# A nanobody on the proline loop of a cupin domain

Pro19 is the residue to look at first. It sits in an exposed loop of the target, beside Pro16, Leu17 and Val18 and just before Gly20 and Gly21, so this part of the surface is greasy, and its glycines leave the backbone open to hydrogen bonds. Further along the site come Val50 and Pro51, then Lys121 and Ala122 on a helix.

The target is a cupin type-2 domain-containing protein from Clostridia. Cupins are a large family built around a small beta-barrel.

Target sequence: MGIKILHVDRDYVRIPLVPGGDARAVVWPGMGGKNASLHYVVMKPGQENVPHVHKMSEDIIYVIQGQGVAVDLDQGTEHPFTKGSVIYVPPGIQHTVKATGTEDYIVVGTLAPADTEMYLKAGIKW

The binder is a nanobody, numbered here straight along the chain rather than by an antibody scheme.

Starting design: QVQLQESGGGLVQAGGSLRLSCAASGSISSFNYVGWYRQAPGKQREFVAISWSDTLVYAGSVKGRFTISRDNAKNTVYLQMNSLEPEDTAVYYCNVLNTEGEYWGQGTQVTVSA

In silico complex, binder last:
């Protein structure tokens, strides 16, 4: 497999992780991404993703636009973020993200390694 | 499309219990994510309990008091709510997700009086 140029609006599978929002897997096992995945996520103000956990993967999220809070559901703590923030979630932490403010929340997130079970549990086959 | 109908809400005294039901018009085994959310007046909708495959996640405010479950044979999702507090007063919504779509019920009112 050589160099691939992908686009978030063209080359993705949708993952049902954001009620009312949009989560797109762009680099993921189905296209050959093994050691990491990359997701493009849009949430409107007031939206929250499905609370979840990645047992074996670090979750690294760069905030392109918007603001909100990352919620550590194990400790019961809230961690605010804004444009330019990087949210780091260690493996095994149950968490959610809430979009706040008035702008759409737009991020690029990566899981290292790719969380293959997430796609299988979502009913995605490849 | 799949339709979801919640039931079991009502008025209950603090410390009481309620069991919410969410009946689906189709098979819930096709949904990888099932859950309960709630919205109190003037607040944003918040998650209560999520069943994601073999993983259960609860909001901290309800952990130990609420239990999500499902009965695939009856195409029904449940929320058992024990030790209810006035702060649990809200409209409770059933939510299911799969790769084809996102489905919400109409909601059921739960009111907990002191």
């Amino acid at each position: 497999m050589g160099i691939k140029i992908l686009h978030v609006d063209r080359d993705y599978v949708r993952i049902p992780l954001v009620p009312g929002g949009d989560a797109r897997a762009v680099v993921w096992p189905g296209m050959g991404g093994k050691n990491a995945s990359l997701h493009y996520v849009v949430m409107k103000p007031g939206q929250e993703n499905v609370p979840h956990v990645h047992k074996m993967s670090e979750d690294i999220i760069y905030v392109i636009q918007g603001q909100g809070v990352a919620v550590d559901l194990d400790q019961g703590t809230e961690h605010p973020f804004t444009k330019g923030s990087v949210i780091y979630v260690p493996p095994g932490i149950q968490h959610t993200v809430k979009a706040t403010g008035t702008e759409d929340y737009i991020v690029v997130g990566t899981l290292a390694p790719a969380d293959t079970e997430m796609y299988l549990k979502a009913g995605i086959k490849w | 499309q799949v339709q979801l109908q919640e039931s079991g809400g009502g008025l209950v005294q603090a410390g009481g219990s309620l069991r919410l039901s969410c009946a689906a018009s189709g098979s819930i085994s096709s949904f990888n994510y099932v859950g309960w959310y709630r919205q109190a007046p003037g607040k944003q909708r918040e998650f209560v309990a999520i069943s994601w495959s073999d993983t259960l996640v609860y909001a901290g405010s309800v952990k130990g008091r609420f239990t999500i479950s499902r009965d695939n044979a009856k195409n029904t999702v449940y929320l058992q709510m024990n030790s209810l507090e006035p702060e649990d007063t809200a409209v409770y919504y059933c939510n299911v997700l799969n790769t084809e779509g996102e489905y919400w019920g109409q909601g059921t009112q739960v009111t907990v009086s002191a």

Nothing that follows has been checked at the bench: structures and outcomes alike are computed. Each step is compared with the working design, the best one so far.

## The proline loop and the Pro51 patch

Step 1 makes one replacement in CDR3, E102D. It is predicted to be tolerated, with no real change, and the working design stays as it is. The binder's Glu102 packs against the target's Pro19 and hydrogen-bonds to the backbone of Gly20. Asp102 does both too, probably because it keeps the acid on a slightly shorter side chain. Trp52 loses its contacts with His52 and Met118, at no predicted cost.

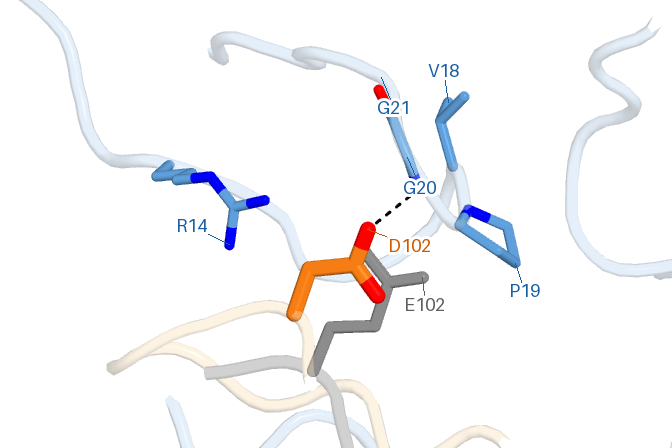
The replacement E102D in close-up, with the old side chain in gray, the new one in orange and the target's Arg14, Val18, Pro19, Gly20 and Gly21 in blue. In every panel, a dashed line is a polar contact in that particular model; the text follows the consensus of the predictions, so the two can differ.

Step 2 pairs I50L in CDR2 with N95T in CDR3. The pair is predicted to be harmful, and it is dropped. In the working design, Ile50 packs on the target's Pro51, while Asn95 only grazes Pro19. The model of the new version is too uncertain to read contacts from, so the cause stays open, as does each replacement's share.

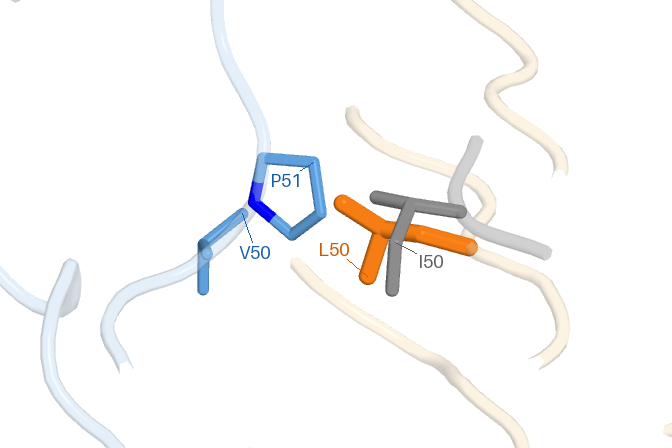
The replacement I50L beside the target's Val50 and Pro51.

Step 3 combines N32D in CDR1 with L97N in CDR3. Predicted binding is essentially unchanged, and the working design stands. Asn32 had packed on Lys121 and Ala122 and hydrogen-bonded to the backbone of Lys121; Asp32 holds no steady contact. Leu97 had packed on Pro16 and Pro19; Asn97 keeps Pro16 and gains a hydrogen bond to Arg14. Nearby, Phe31 reaches Ala122 and Gly123, and Tyr37 reaches Pro19, while Phe47, Ile50 and Trp52 each lose a contact. Gains and losses may simply balance.

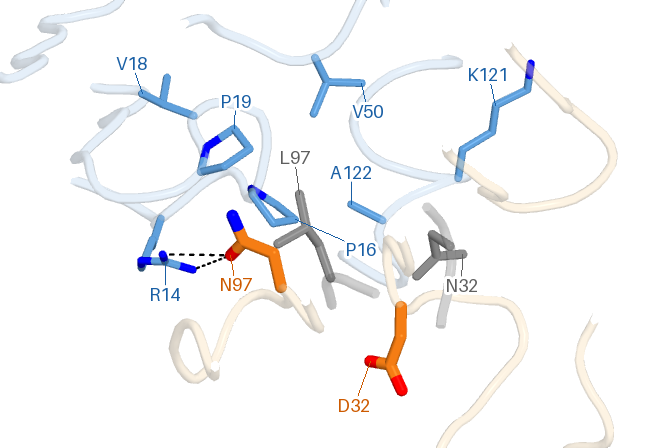
The replacements L97N and N32D, with the target's Arg14, Pro16, Val18, Pro19, Val50, Lys121 and Ala122.

## Around Lys121, Pro16 and Val50

Step 4 is a single CDR2 replacement, T55I. The result is expected to be a weaker binder, so the working design keeps Thr55. That threonine makes only slight contact with the target's Lys121. The new pose is not trustworthy in detail, but isoleucine gives up a polar group beside a charged lysine, which may be part of the problem.

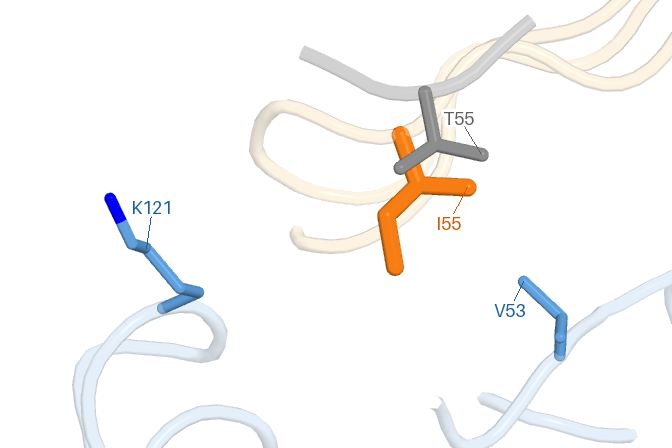
The replacement T55I near the target's Val53 and Lys121.

Step 5 returns to CDR3 with L97P. The modelled interface deteriorates, and the replacement is not kept. Leu97 lies against Pro16 and Pro19. No reliable arrangement emerges for Pro97; a likely reason is that proline is smaller than leucine and stiffens the backbone.

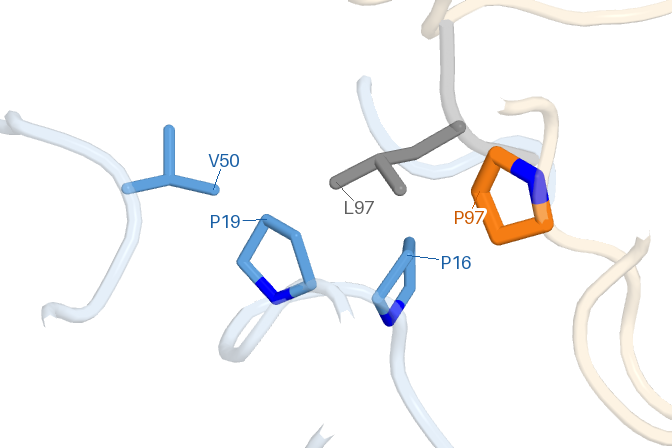
The replacement L97P facing the target's Pro16, Pro19 and Val50.

Step 6 joins Y33R in CDR1 to L97Y in CDR3. Together they are predicted to be damaging, and the working design is retained. Tyr33 packs on the target's Val50, and Leu97 on the two prolines. The model settles on no dependable pose for the new pair. Bulky, aromatic Tyr97 may fit less easily than leucine, but the step cannot separate the two replacements.

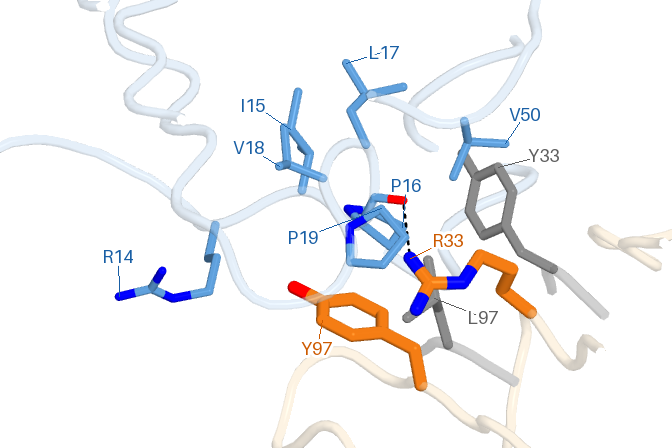
The replacements Y33R and L97Y, with the target's Arg14, Ile15, Pro16, Leu17, Val18, Pro19 and Val50.

Step 7 tries Y33R again, now with L56E in CDR2. This version, too, is expected to be a weaker binder, and it goes no further. Leu56 has no steady target contact to lose, whereas Tyr33 has its packing on Val50. The new contacts cannot be read with confidence. A charged arginine near nonpolar Val50 is a reasonable suspect, though Glu56 also changes the charge.

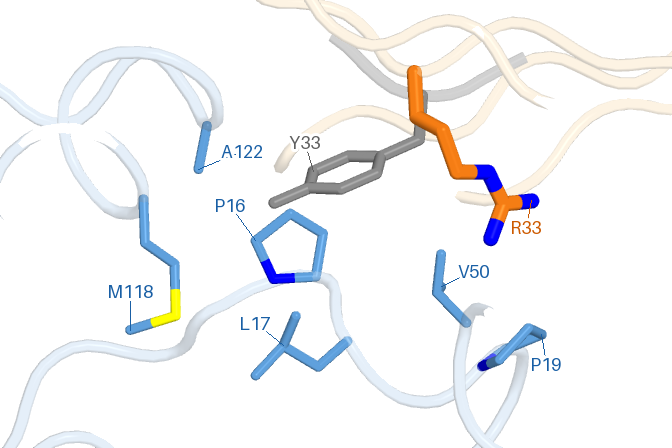
The replacement Y33R, with the target's Pro16, Leu17, Pro19, Val50, Met118 and Ala122.

Step 8 pairs N32S in CDR1 with S53D in CDR2. The pair is predicted to be harmless, neither gain nor loss, and the working design is unaltered. Ser32 hydrogen-bonds to the backbone of Lys121 and Ala122 and still packs on Ala122. Asp53 packs on Lys121, just as Ser53 does. Small polar side chains seem to be interchangeable here.

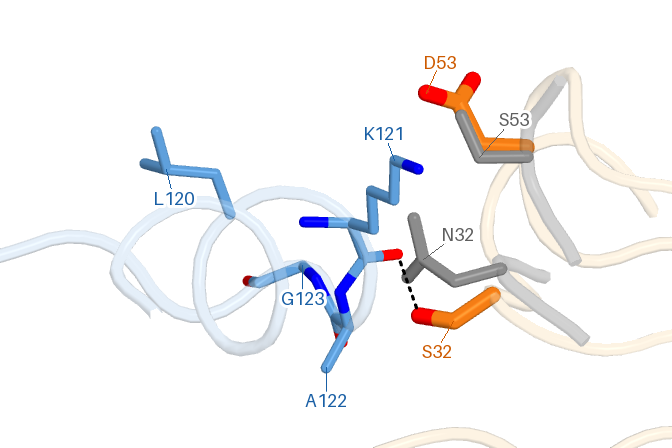
The replacements N32S and S53D along the target's Leu120, Lys121, Ala122 and Gly123.

## The CDR3 tip and the CDR2 edge

Step 9 makes one replacement, L97M. It is predicted to be advantageous, a plain gain, and Met97 enters the working design. Like Leu97, it packs on Pro16 and Pro19, and the binder's Tyr37 now reaches Pro19 as well. Methionine stays nonpolar while being longer and more flexible, which may suit this uneven, greasy loop.

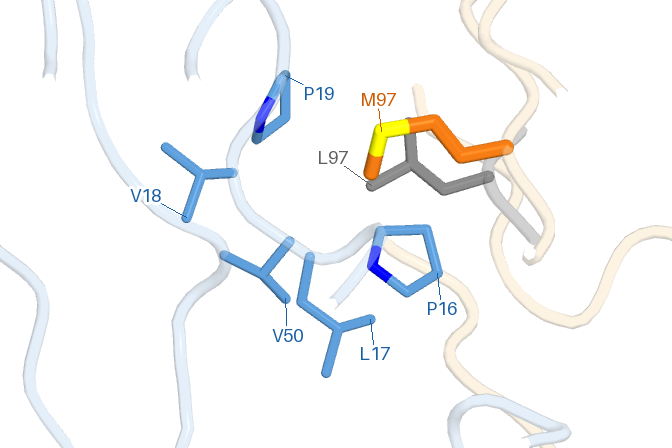
The replacement L97M against the target's Pro16, Leu17, Val18, Pro19 and Val50.

Step 10 brings together Y33V in CDR1 and T55D in CDR2. Predicted binding is improved by a large margin, and both replacements are carried forward. Tyr33 had packed on Pro19 and Val50; the smaller Val33 packs on Pro16 instead. Thr55 had hydrogen-bonded to Lys121, and Asp55 forms a salt bridge with it. Opposite charges offer an appealing explanation, but the pair was not split, so neither replacement can claim the gain.

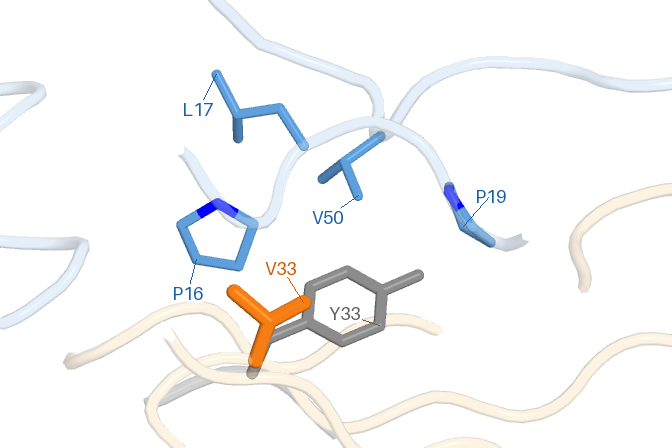
The replacement Y33V among the target's Pro16, Leu17, Pro19 and Val50.

Step 11 changes CDR2 twice, with D55S and V57A. The modelled interface deteriorates, and the working design keeps Asp55 and Val57. Ser55 still hydrogen-bonds to Lys121 but has no charge for a salt bridge. Ala57 stays on Pro51 and lets go of Gln94. Lost charge and lost bulk could each contribute.

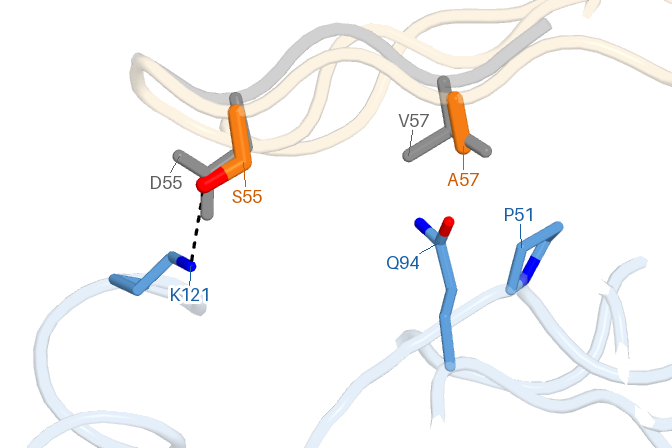
The replacements V57A and D55S, with the target's Pro51, Gln94 and Lys121.

Step 12 combines I50L with D55Y, both in CDR2. They are predicted to be harmful, and severely so; the working design is unchanged. Tyr55 swaps the salt bridge with Lys121 for a hydrogen bond to the backbone of the target's Val53. Leu50 keeps Val50 but leaves Pro51, and Phe47 loses Leu73. The missing charge pair is a likely contributor, although Leu50 may share the blame.

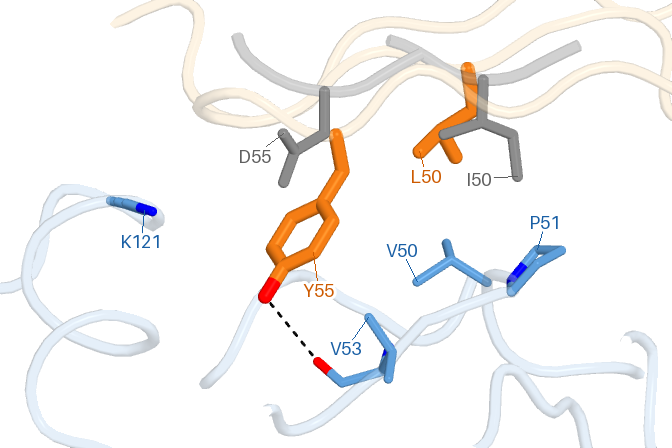
The replacements D55Y and I50L near the target's Val50, Pro51, Val53 and Lys121.

## Gly20, Lys121 and the Gln94 edge

Step 13 places G101A and E102D side by side in CDR3. The result is expected to be a stronger binder, by a plain margin, and both replacements join the working design. Residue 101 has no steady target contact before or after, and Asp102 repeats Glu102's contacts with Pro19 and the Gly20 backbone. What appears lies elsewhere: Gln44 hydrogen-bonds to the backbone of Gly46, and Met97 packs on Val18. These extra contacts may help. E102D alone made no difference in the starting design, but the surroundings have changed since, so the credit stays shared.

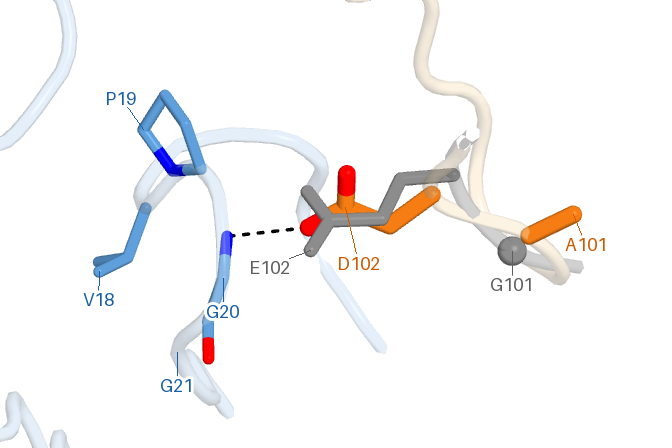
The replacements E102D and G101A, with the target's Val18, Pro19, Gly20 and Gly21.

Step 14 joins D55Q in CDR2 to T99I in CDR3. Predicted binding is reduced, and neither replacement is adopted. Asp55 has a salt bridge with Lys121, despite the like charge of nearby Glu117. Neutral Gln55 makes only faint contacts with Val53, Gln94 and Lys121, a plausible cause of the loss. Ile99 still packs on Ile124, as Thr99 does, but Val33, Trp52 and Met97 lose contacts with Pro16, Val50 and Val18 respectively.

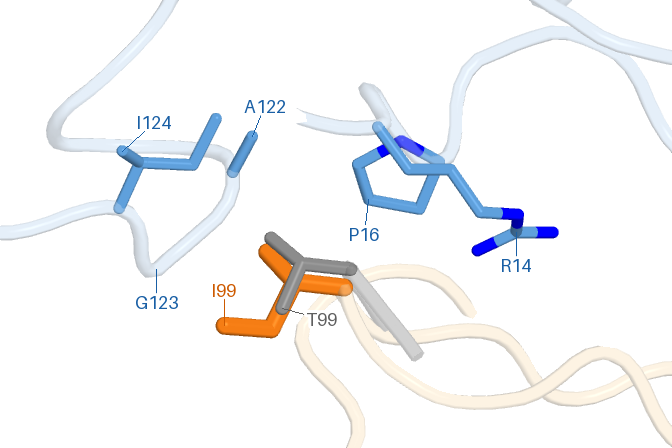
The replacement T99I beside the target's Arg14, Pro16, Ala122, Gly123 and Ile124.

Step 15 pairs S53H in CDR2 with D102R in CDR3. The pair is predicted to be strongly damaging, and the working design holds. Arg102 still packs on Pro19 but loses the hydrogen bond to Gly20's backbone; His53 packs on Lys121 without Ser53's hydrogen bond to its backbone. The whole binder shifts, gaining some contacts near Gln94 and Leu73 while Val33, Tyr37 and Gln44 lose theirs. Replacing a short acid with a long, positive side chain may be one cause.

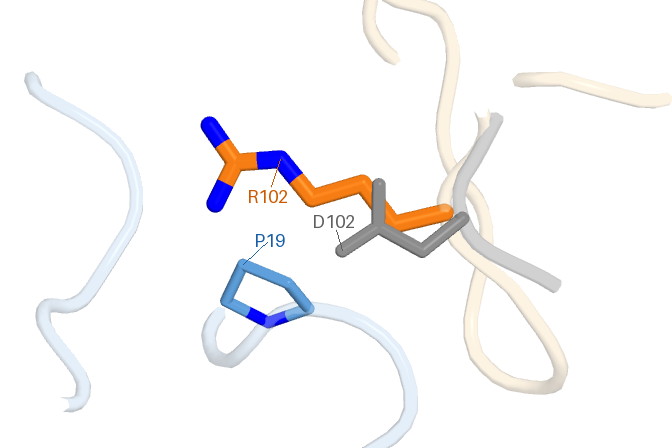
The replacement D102R at the target's Pro19, with the old binder laid onto the new pose.

Step 16 is V57S, alone in CDR2. It is predicted to be tolerated, with binding about level, so the working design keeps Val57. Ser57 stays on Pro51 and trades packing on Gln94 for a hydrogen bond to it. Ile50 gains Val50, while Gln44 and Phe47 each lose a hydrogen bond. The polar contact may make up for the smaller side chain.

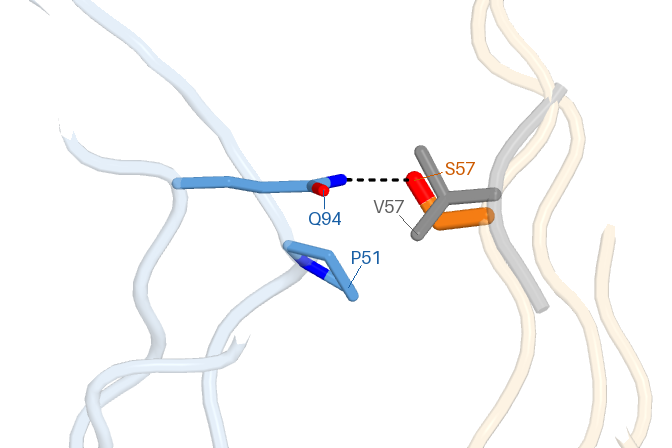
The replacement V57S between the target's Pro51 and Gln94.

The best design overall is therefore the one from step 13, carrying Y33V, T55D, L97M, G101A and E102D. It is predicted to bind far better than the starting design, with a confidently modelled interface.

Final design: QVQLQESGGGLVQAGGSLRLSCAASGSISSFNVVGWYRQAPGKQREFVAISWSDDLVYAGSVKGRFTISRDNAKNTVYLQMNSLEPEDTAVYYCNVMNTEADYWGQGTQVTVSA

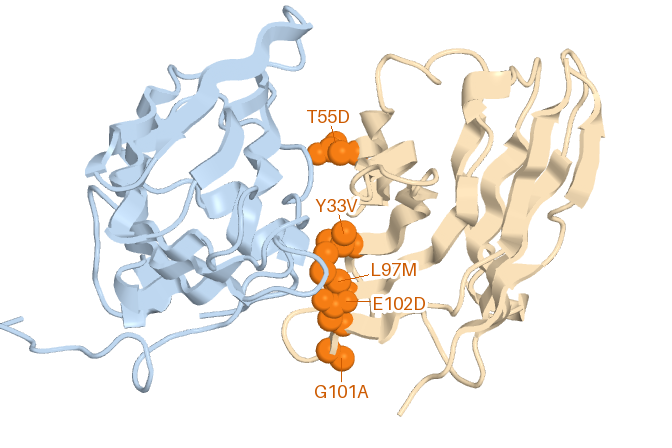
The whole final complex, with the target in pale blue, the binder in pale orange and the side chains that differ from the start as orange spheres.

## What this target wants from a binder

Against the proline loop, the predictions favor a flexible, nonpolar side chain at position 97. Methionine beats leucine there and proline does worse, both tested alone; tyrosine fails only in company with Y33R. Asparagine, paired with N32D, is no worse than leucine, so polarity is not ruled out. At 102, a short acid suits Pro19 and the Gly20 backbone, while arginine looks risky, though it was tried only alongside S53H.

Facing Lys121, the predictions favor aspartate at 55. It arrives with Y33V, and serine, tyrosine and glutamine all do worse in its place, each with a second replacement. Isoleucine, tested alone against the original threonine, also loses. At 32 and 53, small polar residues appear sufficient.

Near Pro16 and Val50, valine at 33 belongs to the most successful pair, while arginine there falls short twice, never alone. Position 50 packs on Pro51, and both designs with leucine in place of isoleucine do worse, again with partners. At 57, valine and serine look equivalent; alanine is doubtful. Phe47 and Trp104 also line the modelled interface, but no replacement tests them. In short, the predictions favor nonpolar contacts on the prolines and an acid facing Lys121, and they advise caution with positive charge at 33 and 102.